The binder covers a mixed surface on a DUF6429 domain-containing protein from an unclassified Parabacteroides. Part of it is acidic, with glutamates set around a tyrosine, and the rest is a largely nonpolar stretch of valine, proline and tyrosine.

Target sequence: MKTIDEVKRDLTLILLYLNSWEEQAHVPYRRSWKGYDFDDIDKLIEQEFISGKHTSKSISFYEEGIAKAKELAKEYGIEV

Starting nanobody: EVQLVESGGGLVQAGGSLRLSCVASGITISSNRMAWYRQPPGNERDWVATIYKDKEFYADSVKGRFTVSRDNAKNTLYLQMNSLEPEDTATYYCWDHNSAIWGQGTLVTVSS

Modelled complex:
């Protein structure tokens, strides 16, 4: 059973992915704007799913972060 | 000049194995986030595996069959591919996230 904090972090990663864009074709950089709880963003960075400095308005996805976001979306009944 | 050069591709029967190599020059990759991608004929590049420090990540389609590794003394990234299937046919590319550089690719063809 996931805690509420774990669920909120899952949903944050899902939302980051759903609102993300590709920087260029054939370059595996996918970015997304911040706008979520800083503690959740910091934890996702610590987990190495995304990268981003505190001073940046956006984050970049790592491929494993994209894969995790898709896995979580499926777990929550969201088609991606 | 910074280069990533893949090798080890070829024709292999279904169920077989290959080991791909990616030799880096002009950079040291020992602490970099390195990945393998593949591009099946007529399709987009798909992520295959990533290695970073002591962590390895795999796409679901290759889990349990492929292993990414590196040899820091040789500045080389490897992809060990076992139990190959025709669906694994693709040009395989090495990617260095730190420098944003692709290799030229090595073709793997898996025949049934």
């Amino acid at each position: 059973m996931k805690t509420i904090d774990e669920v909120k972090r899952d949903l944050t990663l899902i939302l980051l992915y759903l609102n993300s864009w590709e920087e260029q074709a054939h370059v595996p950089y996918r970015r997304s704007w911040k706008g979520y709880d800083f503690d959740d963003i910091d934890k996702l960075i610590e987990q190495e799913f995304i990268s981003g400095k505190h001073t940046s308005k956006s984050i970049s996805f790592y491929e494993e972060g994209i894969a995790k976001a898709k896995e979580l979306a499926k777990e929550y009944g969201i088609e991606v | 000049e910074v280069q990533l050069v893949e090798s080890g591709g070829g024709l292999v029967q279904a169920g077989g194995s290959l080991r791909l190599s990616c030799v880096a020059s002009g950079i040291t990759i020992s602490s970099n986030r390195m990945a393998w991608y593949r591009q099946p004929p007529g399709n987009e590049r798909d992520w295959v595996a990533t290695i970073y420090k002591d962590k390895e990540f795999y796409a679901d389609s290759v889990k349990g069959r492929f292993t990414v590794s590196r040899d820091n003394a040789k500045n080389t990234l490897y992809l060990q591919m076992n139990s190959l299937e025709p669906e694994d046919t693709a040009t395989y590319y090495c990617w260095d996230h730190n420098s944003a550089i692709w290799g030229q690719g090595t073709l793997v063809t898996v025949s049934s």

All structures and binding outcomes here are predictions, with no experiment behind them. Residues are numbered sequentially along each chain, not by an antibody convention.

At the start, the binder's R33 in CDR1 forms salt bridges with target E48 and E64 and rests against Y62. In CDR2, K55 pairs with target E48 and F57 lies against E64. CDR3 residues W95, H97 and A100 gather at target Y29, while framework residues Y37, W47 and W102 extend the interface. Each mutant is built on the running best, initially this nanobody, and compared with it.

Introduced into the binder, R33->H/A100->G lowers the predicted affinity. No reliable binding pose emerges. Histidine is shorter than arginine and mostly neutral, so it probably cannot sustain the salt bridges to target E48 and E64. Glycine also removes the methyl group beside target Y29, and either swap could be responsible.

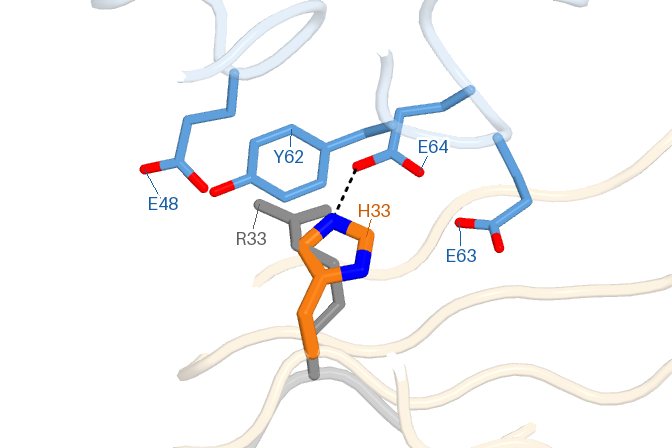
R33->H with target E48, Y62, E63 and E64; close-ups show the old side chain in gray, the new in orange and target residues in blue. Only one of the repeated predictions is pictured each time, with dashes for its possible hydrogen bonds; a bond that most other predictions lack is treated as absent in the text.

If R33->L/F57->Y goes ahead, the running best is expected to remain the better binder. The mutant cannot be placed with confidence. Leucine offers the target's glutamates no countercharge, a likely cost, though the hydroxyl added to the ring that met target E64 may also matter.

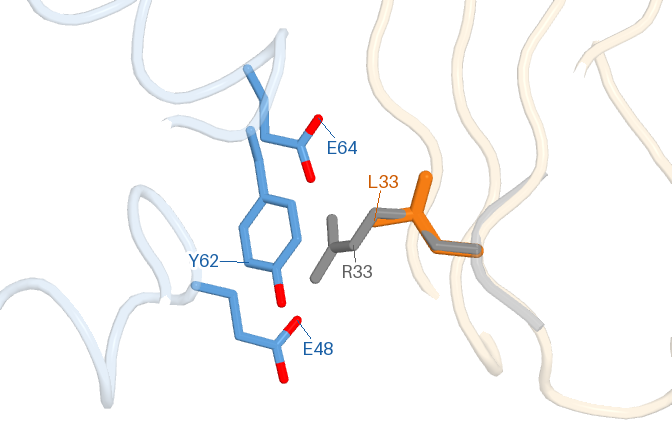
R33->L, laid onto the earlier pose, with target E48, Y62 and E64.

As for the A35->V mutant, it is predicted to bind better, and it becomes the running best. Neither side chain at this CDR1 position touches the target steadily, and binder A100 loosens against target Y29. The contacts do not explain the gain; valine may fill space within the nanobody itself.

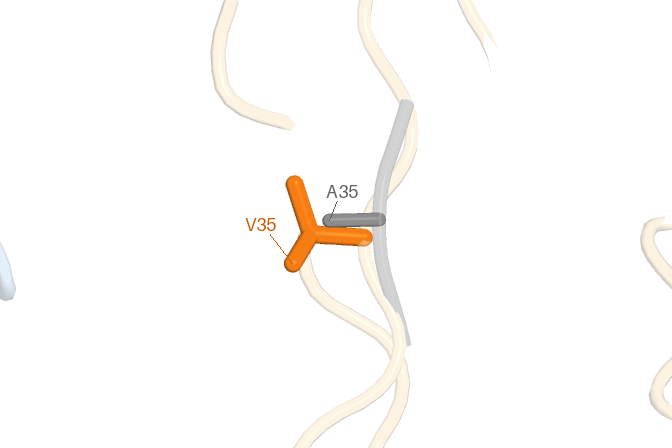
A35->V, with no target residue near enough to draw.

Placed in CDR3, H97->F/A100->L leaves the computed affinity about the same and is not kept. The pose changes, however. H97 lay against target Y29 and Y62, with a backbone hydrogen bond to Y29, whereas F97 meets target V7 and Y76, and L100 meets target I4. The greasier loop seems to find another nonpolar patch, to no advantage.

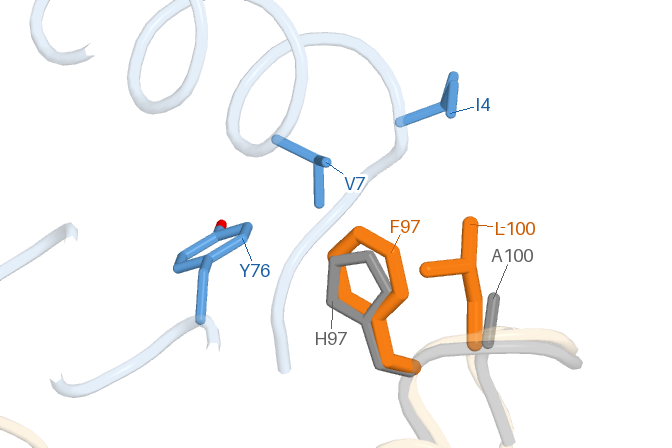
H97->F/A100->L, with the old binder laid onto the new pose, beside target I4, V7 and Y76.

With R33->Y/K55->Y, the running best stays far ahead in predicted binding. The old side chains form salt bridges with target E64 and E48, respectively, and the mutant has no dependable pose. Stripping both positive charges from opposite an acidic surface is the likely cause.

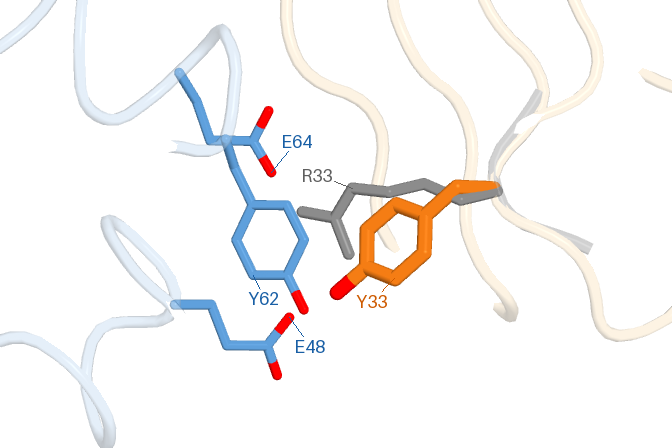
R33->Y, superposed on the earlier pose, with target E48, Y62 and E64.

The W95->S/H97->M mutant is modelled as binding far worse, and its placement is uncertain. Serine can hardly replace the broad tryptophan ring against target P28 and Y29, and flexible methionine lacks the ring that met target Y29 and Y62. Their separate costs are unknown.

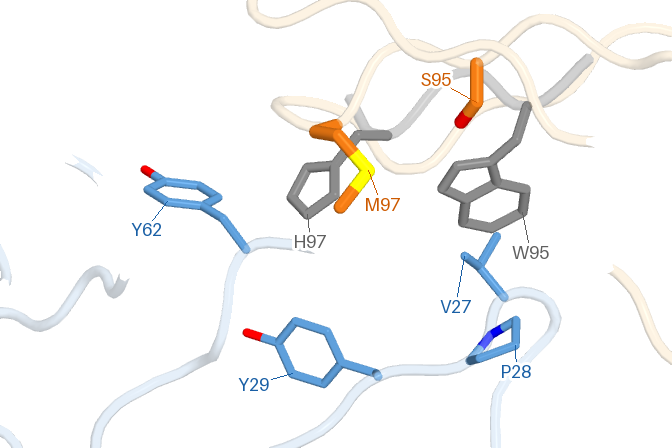
W95->S/H97->M with target V27, P28, Y29 and Y62.

Introduced together, R33->Y/T50->L severely compromises the predicted affinity. No trustworthy pose is found. The charge that paired with target E64 is gone again, and leucine may crowd a CDR2 site where threonine only grazed that glutamate.

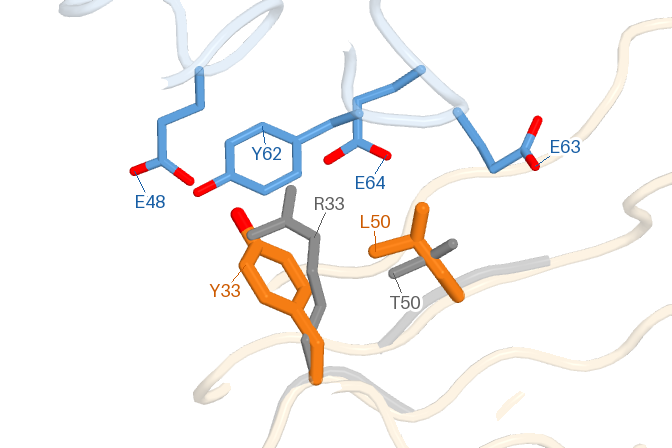
R33->Y/T50->L, laid onto the earlier pose, with target E48, Y62, E63 and E64.

If H97->R/A100->L is made, the running best is predicted to be outperformed, and both swaps are carried forward. R97 still lies against target Y29 and Y62, but now hydrogen bonds to target S60 and the F61 backbone and forms a salt bridge with E63. Binder V35 also comes against E63, while L100 merely brushes target Q24, V27 and Y29. The same leucine brought no gain alongside F97, so arginine's reach and charge probably make the difference.

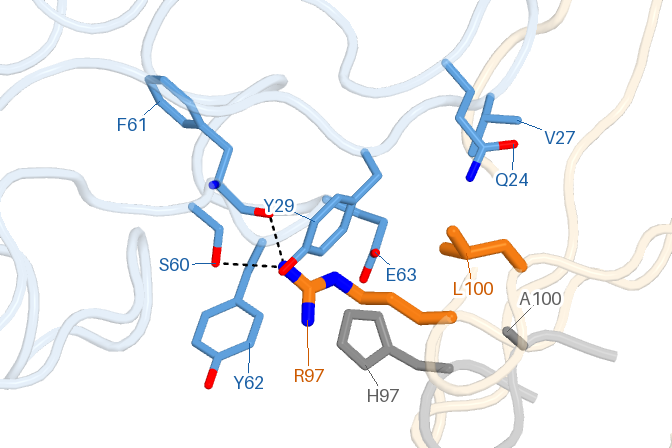
H97->R/A100->L with target Q24, V27, Y29, S60, F61, Y62 and E63.

For the F57->V mutant, the prediction is tighter binding, and the swap is kept. Both side chains rest against target E64, so the contacts leave the gain unexplained. A compact group in CDR2 may sit more easily beside the carboxylate than an aromatic ring does.

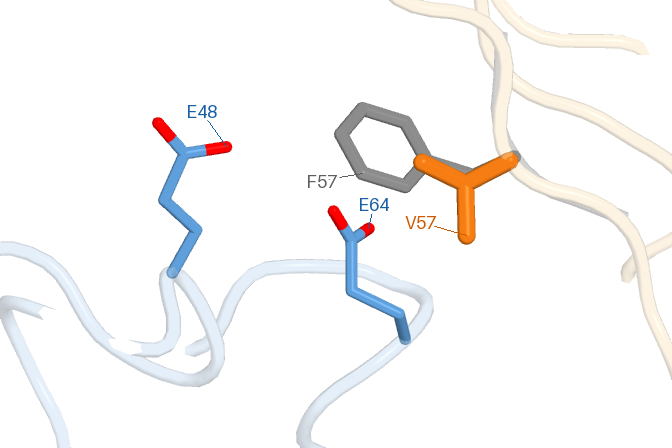
F57->V with target E48 and E64.

Built into the binder, T50->F/R97->H sharply reduces the computed affinity. The pose becomes uncertain. T50 by now donates a hydrogen bond to target E63, which phenylalanine's side chain cannot do, and histidine is unlikely to preserve arginine's bonds to target S60, F61 and E63. Both swaps plausibly deprive the same glutamate of partners.

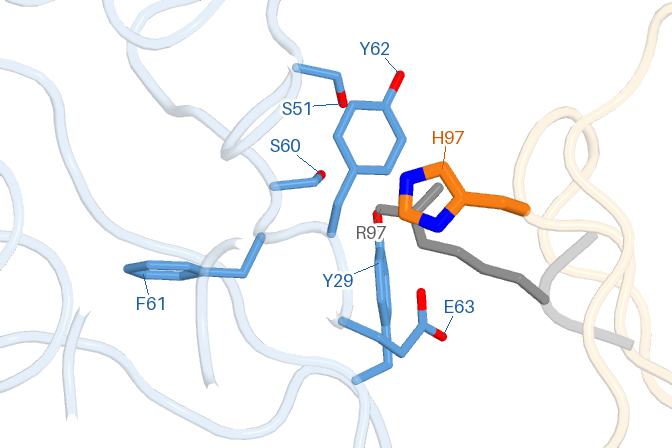
R97->H with target Y29, S51, S60, F61, Y62 and E63.

With T50->S alone, the running best is about matched in predicted binding and stays in place. Serine keeps the hydrogen bond to target E63, suggesting that threonine's methyl group adds little here.

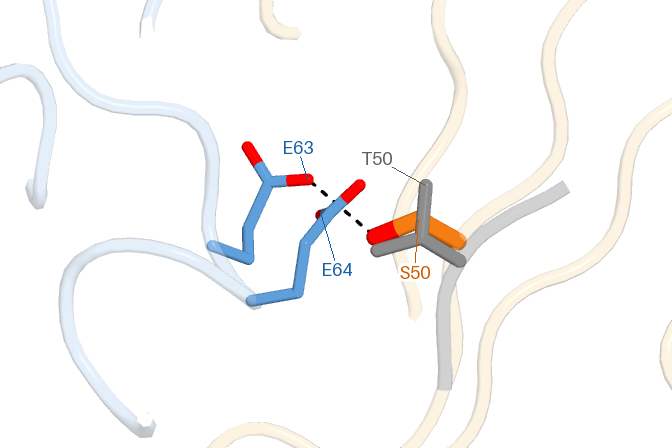
T50->S with target E63 and E64.

The R33->P mutant is expected to bind far worse. Arginine at this stage lies against target Y62 and pairs with E63 and E64; with proline, no convincing pose remains. This single swap shows that the position matters, although proline may distort CDR1 as well as remove the charge.

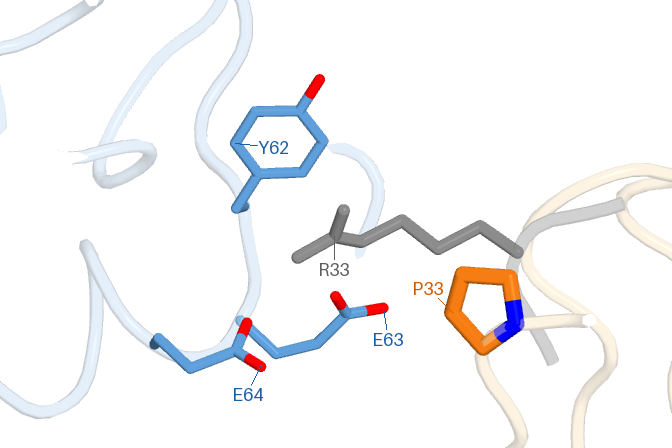
R33->P with target Y62, E63 and E64.

Introduced into the binder, T50->S/L100->H improves the predicted affinity, and both swaps are kept. S50 preserves the hydrogen bond to target E63, and H100 lies against target V27 and Y29, as leucine had come to do. Binder R33 also settles against E63. Since serine alone made little difference, histidine appears responsible. The contacts hardly say why, though a flat, polar ring may suit the neighboring tyrosine.

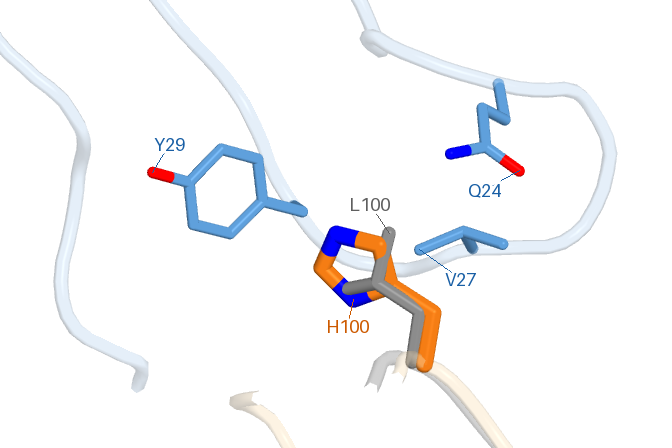
L100->H with target Q24, V27 and Y29.

If H100->N goes ahead, the running best is computed to be much the better binder. Asparagine still touches target Y29 but no longer V27. Binder W95 also loses V27, while target E63 loses its hydrogen bond from S50 and its packing with R33. New contacts, from binder Y37 to target E63 and a backbone hydrogen bond from R97 to target Y29, do not compensate. Histidine's ring may help seat the whole interface.

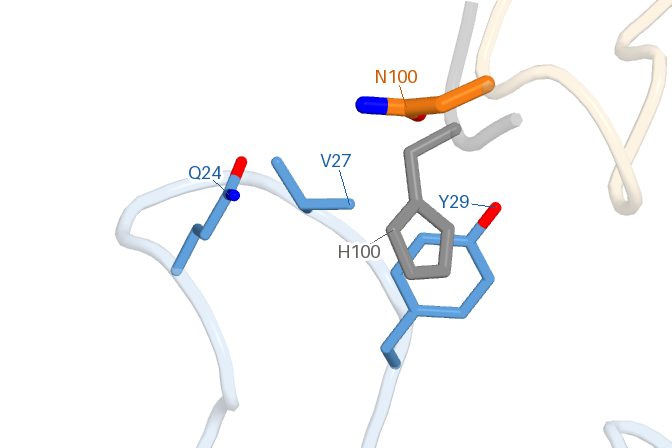
H100->N with target Q24, V27 and Y29.

As for the R33->N/W95->F mutant, its predicted binding is far weaker. It has no well-defined pose. Asparagine cannot form arginine's salt bridges to target E63 and E64, and phenylalanine offers target V27, P28 and Y29 less surface than tryptophan, so both parts of the site may suffer.

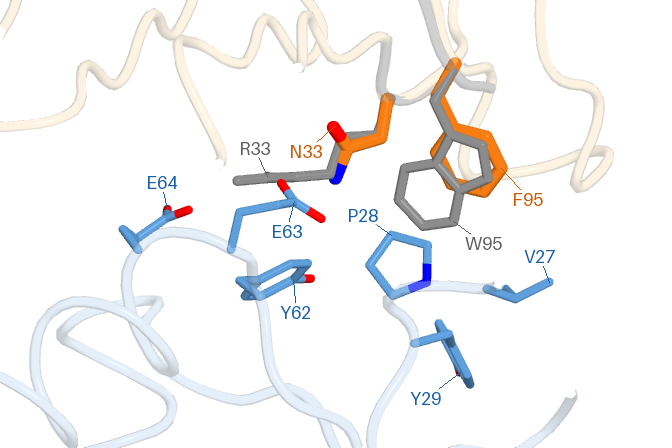
R33->N/W95->F, superposed on the earlier pose, with target V27, P28, Y29, Y62, E63 and E64.

Placed in the binder, R33->Y/K55->N greatly weakens the modelled affinity. Y33 lies against target Y62 and E64 and hydrogen bonds to E64 and the E63 backbone, while N55 scarcely reaches target E48. The salt bridges of both positions are gone. Binder Y37 engages target E63, but V35 and S50 let go of it, and W95 leaves target V27. Neutral hydrogen bonds appear a poor substitute for charge pairing here.

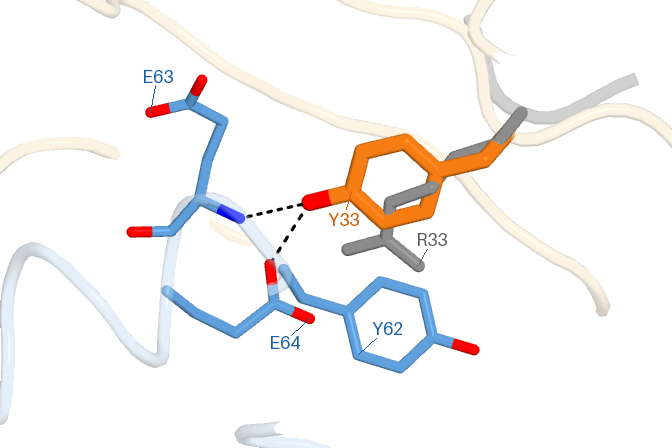
R33->Y with target Y62, E63 and E64.

The best design overall carries A35->V/T50->S/F57->V/H97->R/A100->H. It is predicted to bind far better than the starting nanobody, with a confidently modelled interface.

Final sequence: EVQLVESGGGLVQAGGSLRLSCVASGITISSNRMVWYRQPPGNERDWVASIYKDKEVYADSVKGRFTVSRDNAKNTLYLQMNSLEPEDTATYYCWDRNSHIWGQGTLVTVSS

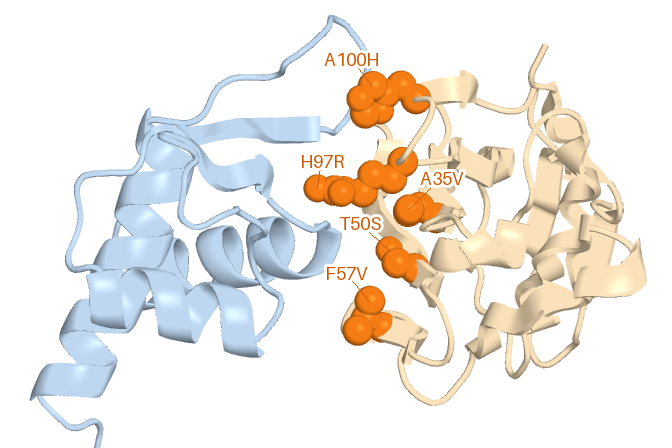
The final complex, with the target in pale blue, the binder in pale orange and side chains that differ from the start as orange spheres.

Against the acidic part of this target, the predictions favor long, positively charged side chains: R33 for target E63 and E64, K55 for target E48, and R97 for target E63, with hydrogen bonds to S60 and the F61 backbone. Around them they favor compact binder residues, namely valine at 35 and 57, and serine or threonine at 50 to offer target E63 a hydroxyl. Against target V27, P28 and Y29 they favor rings, W95 and H100, supported by framework Y37 and W102, which were never varied.

The chief thing to avoid is replacing R33, since every mutant that does so has weaker predicted binding, although only proline was tried alone. Asparagine at 100 is also disfavored. Bulky residues at 50, smaller ones at 95 and neutral ones at 55 deserve caution, but the evidence against them comes only from paired swaps.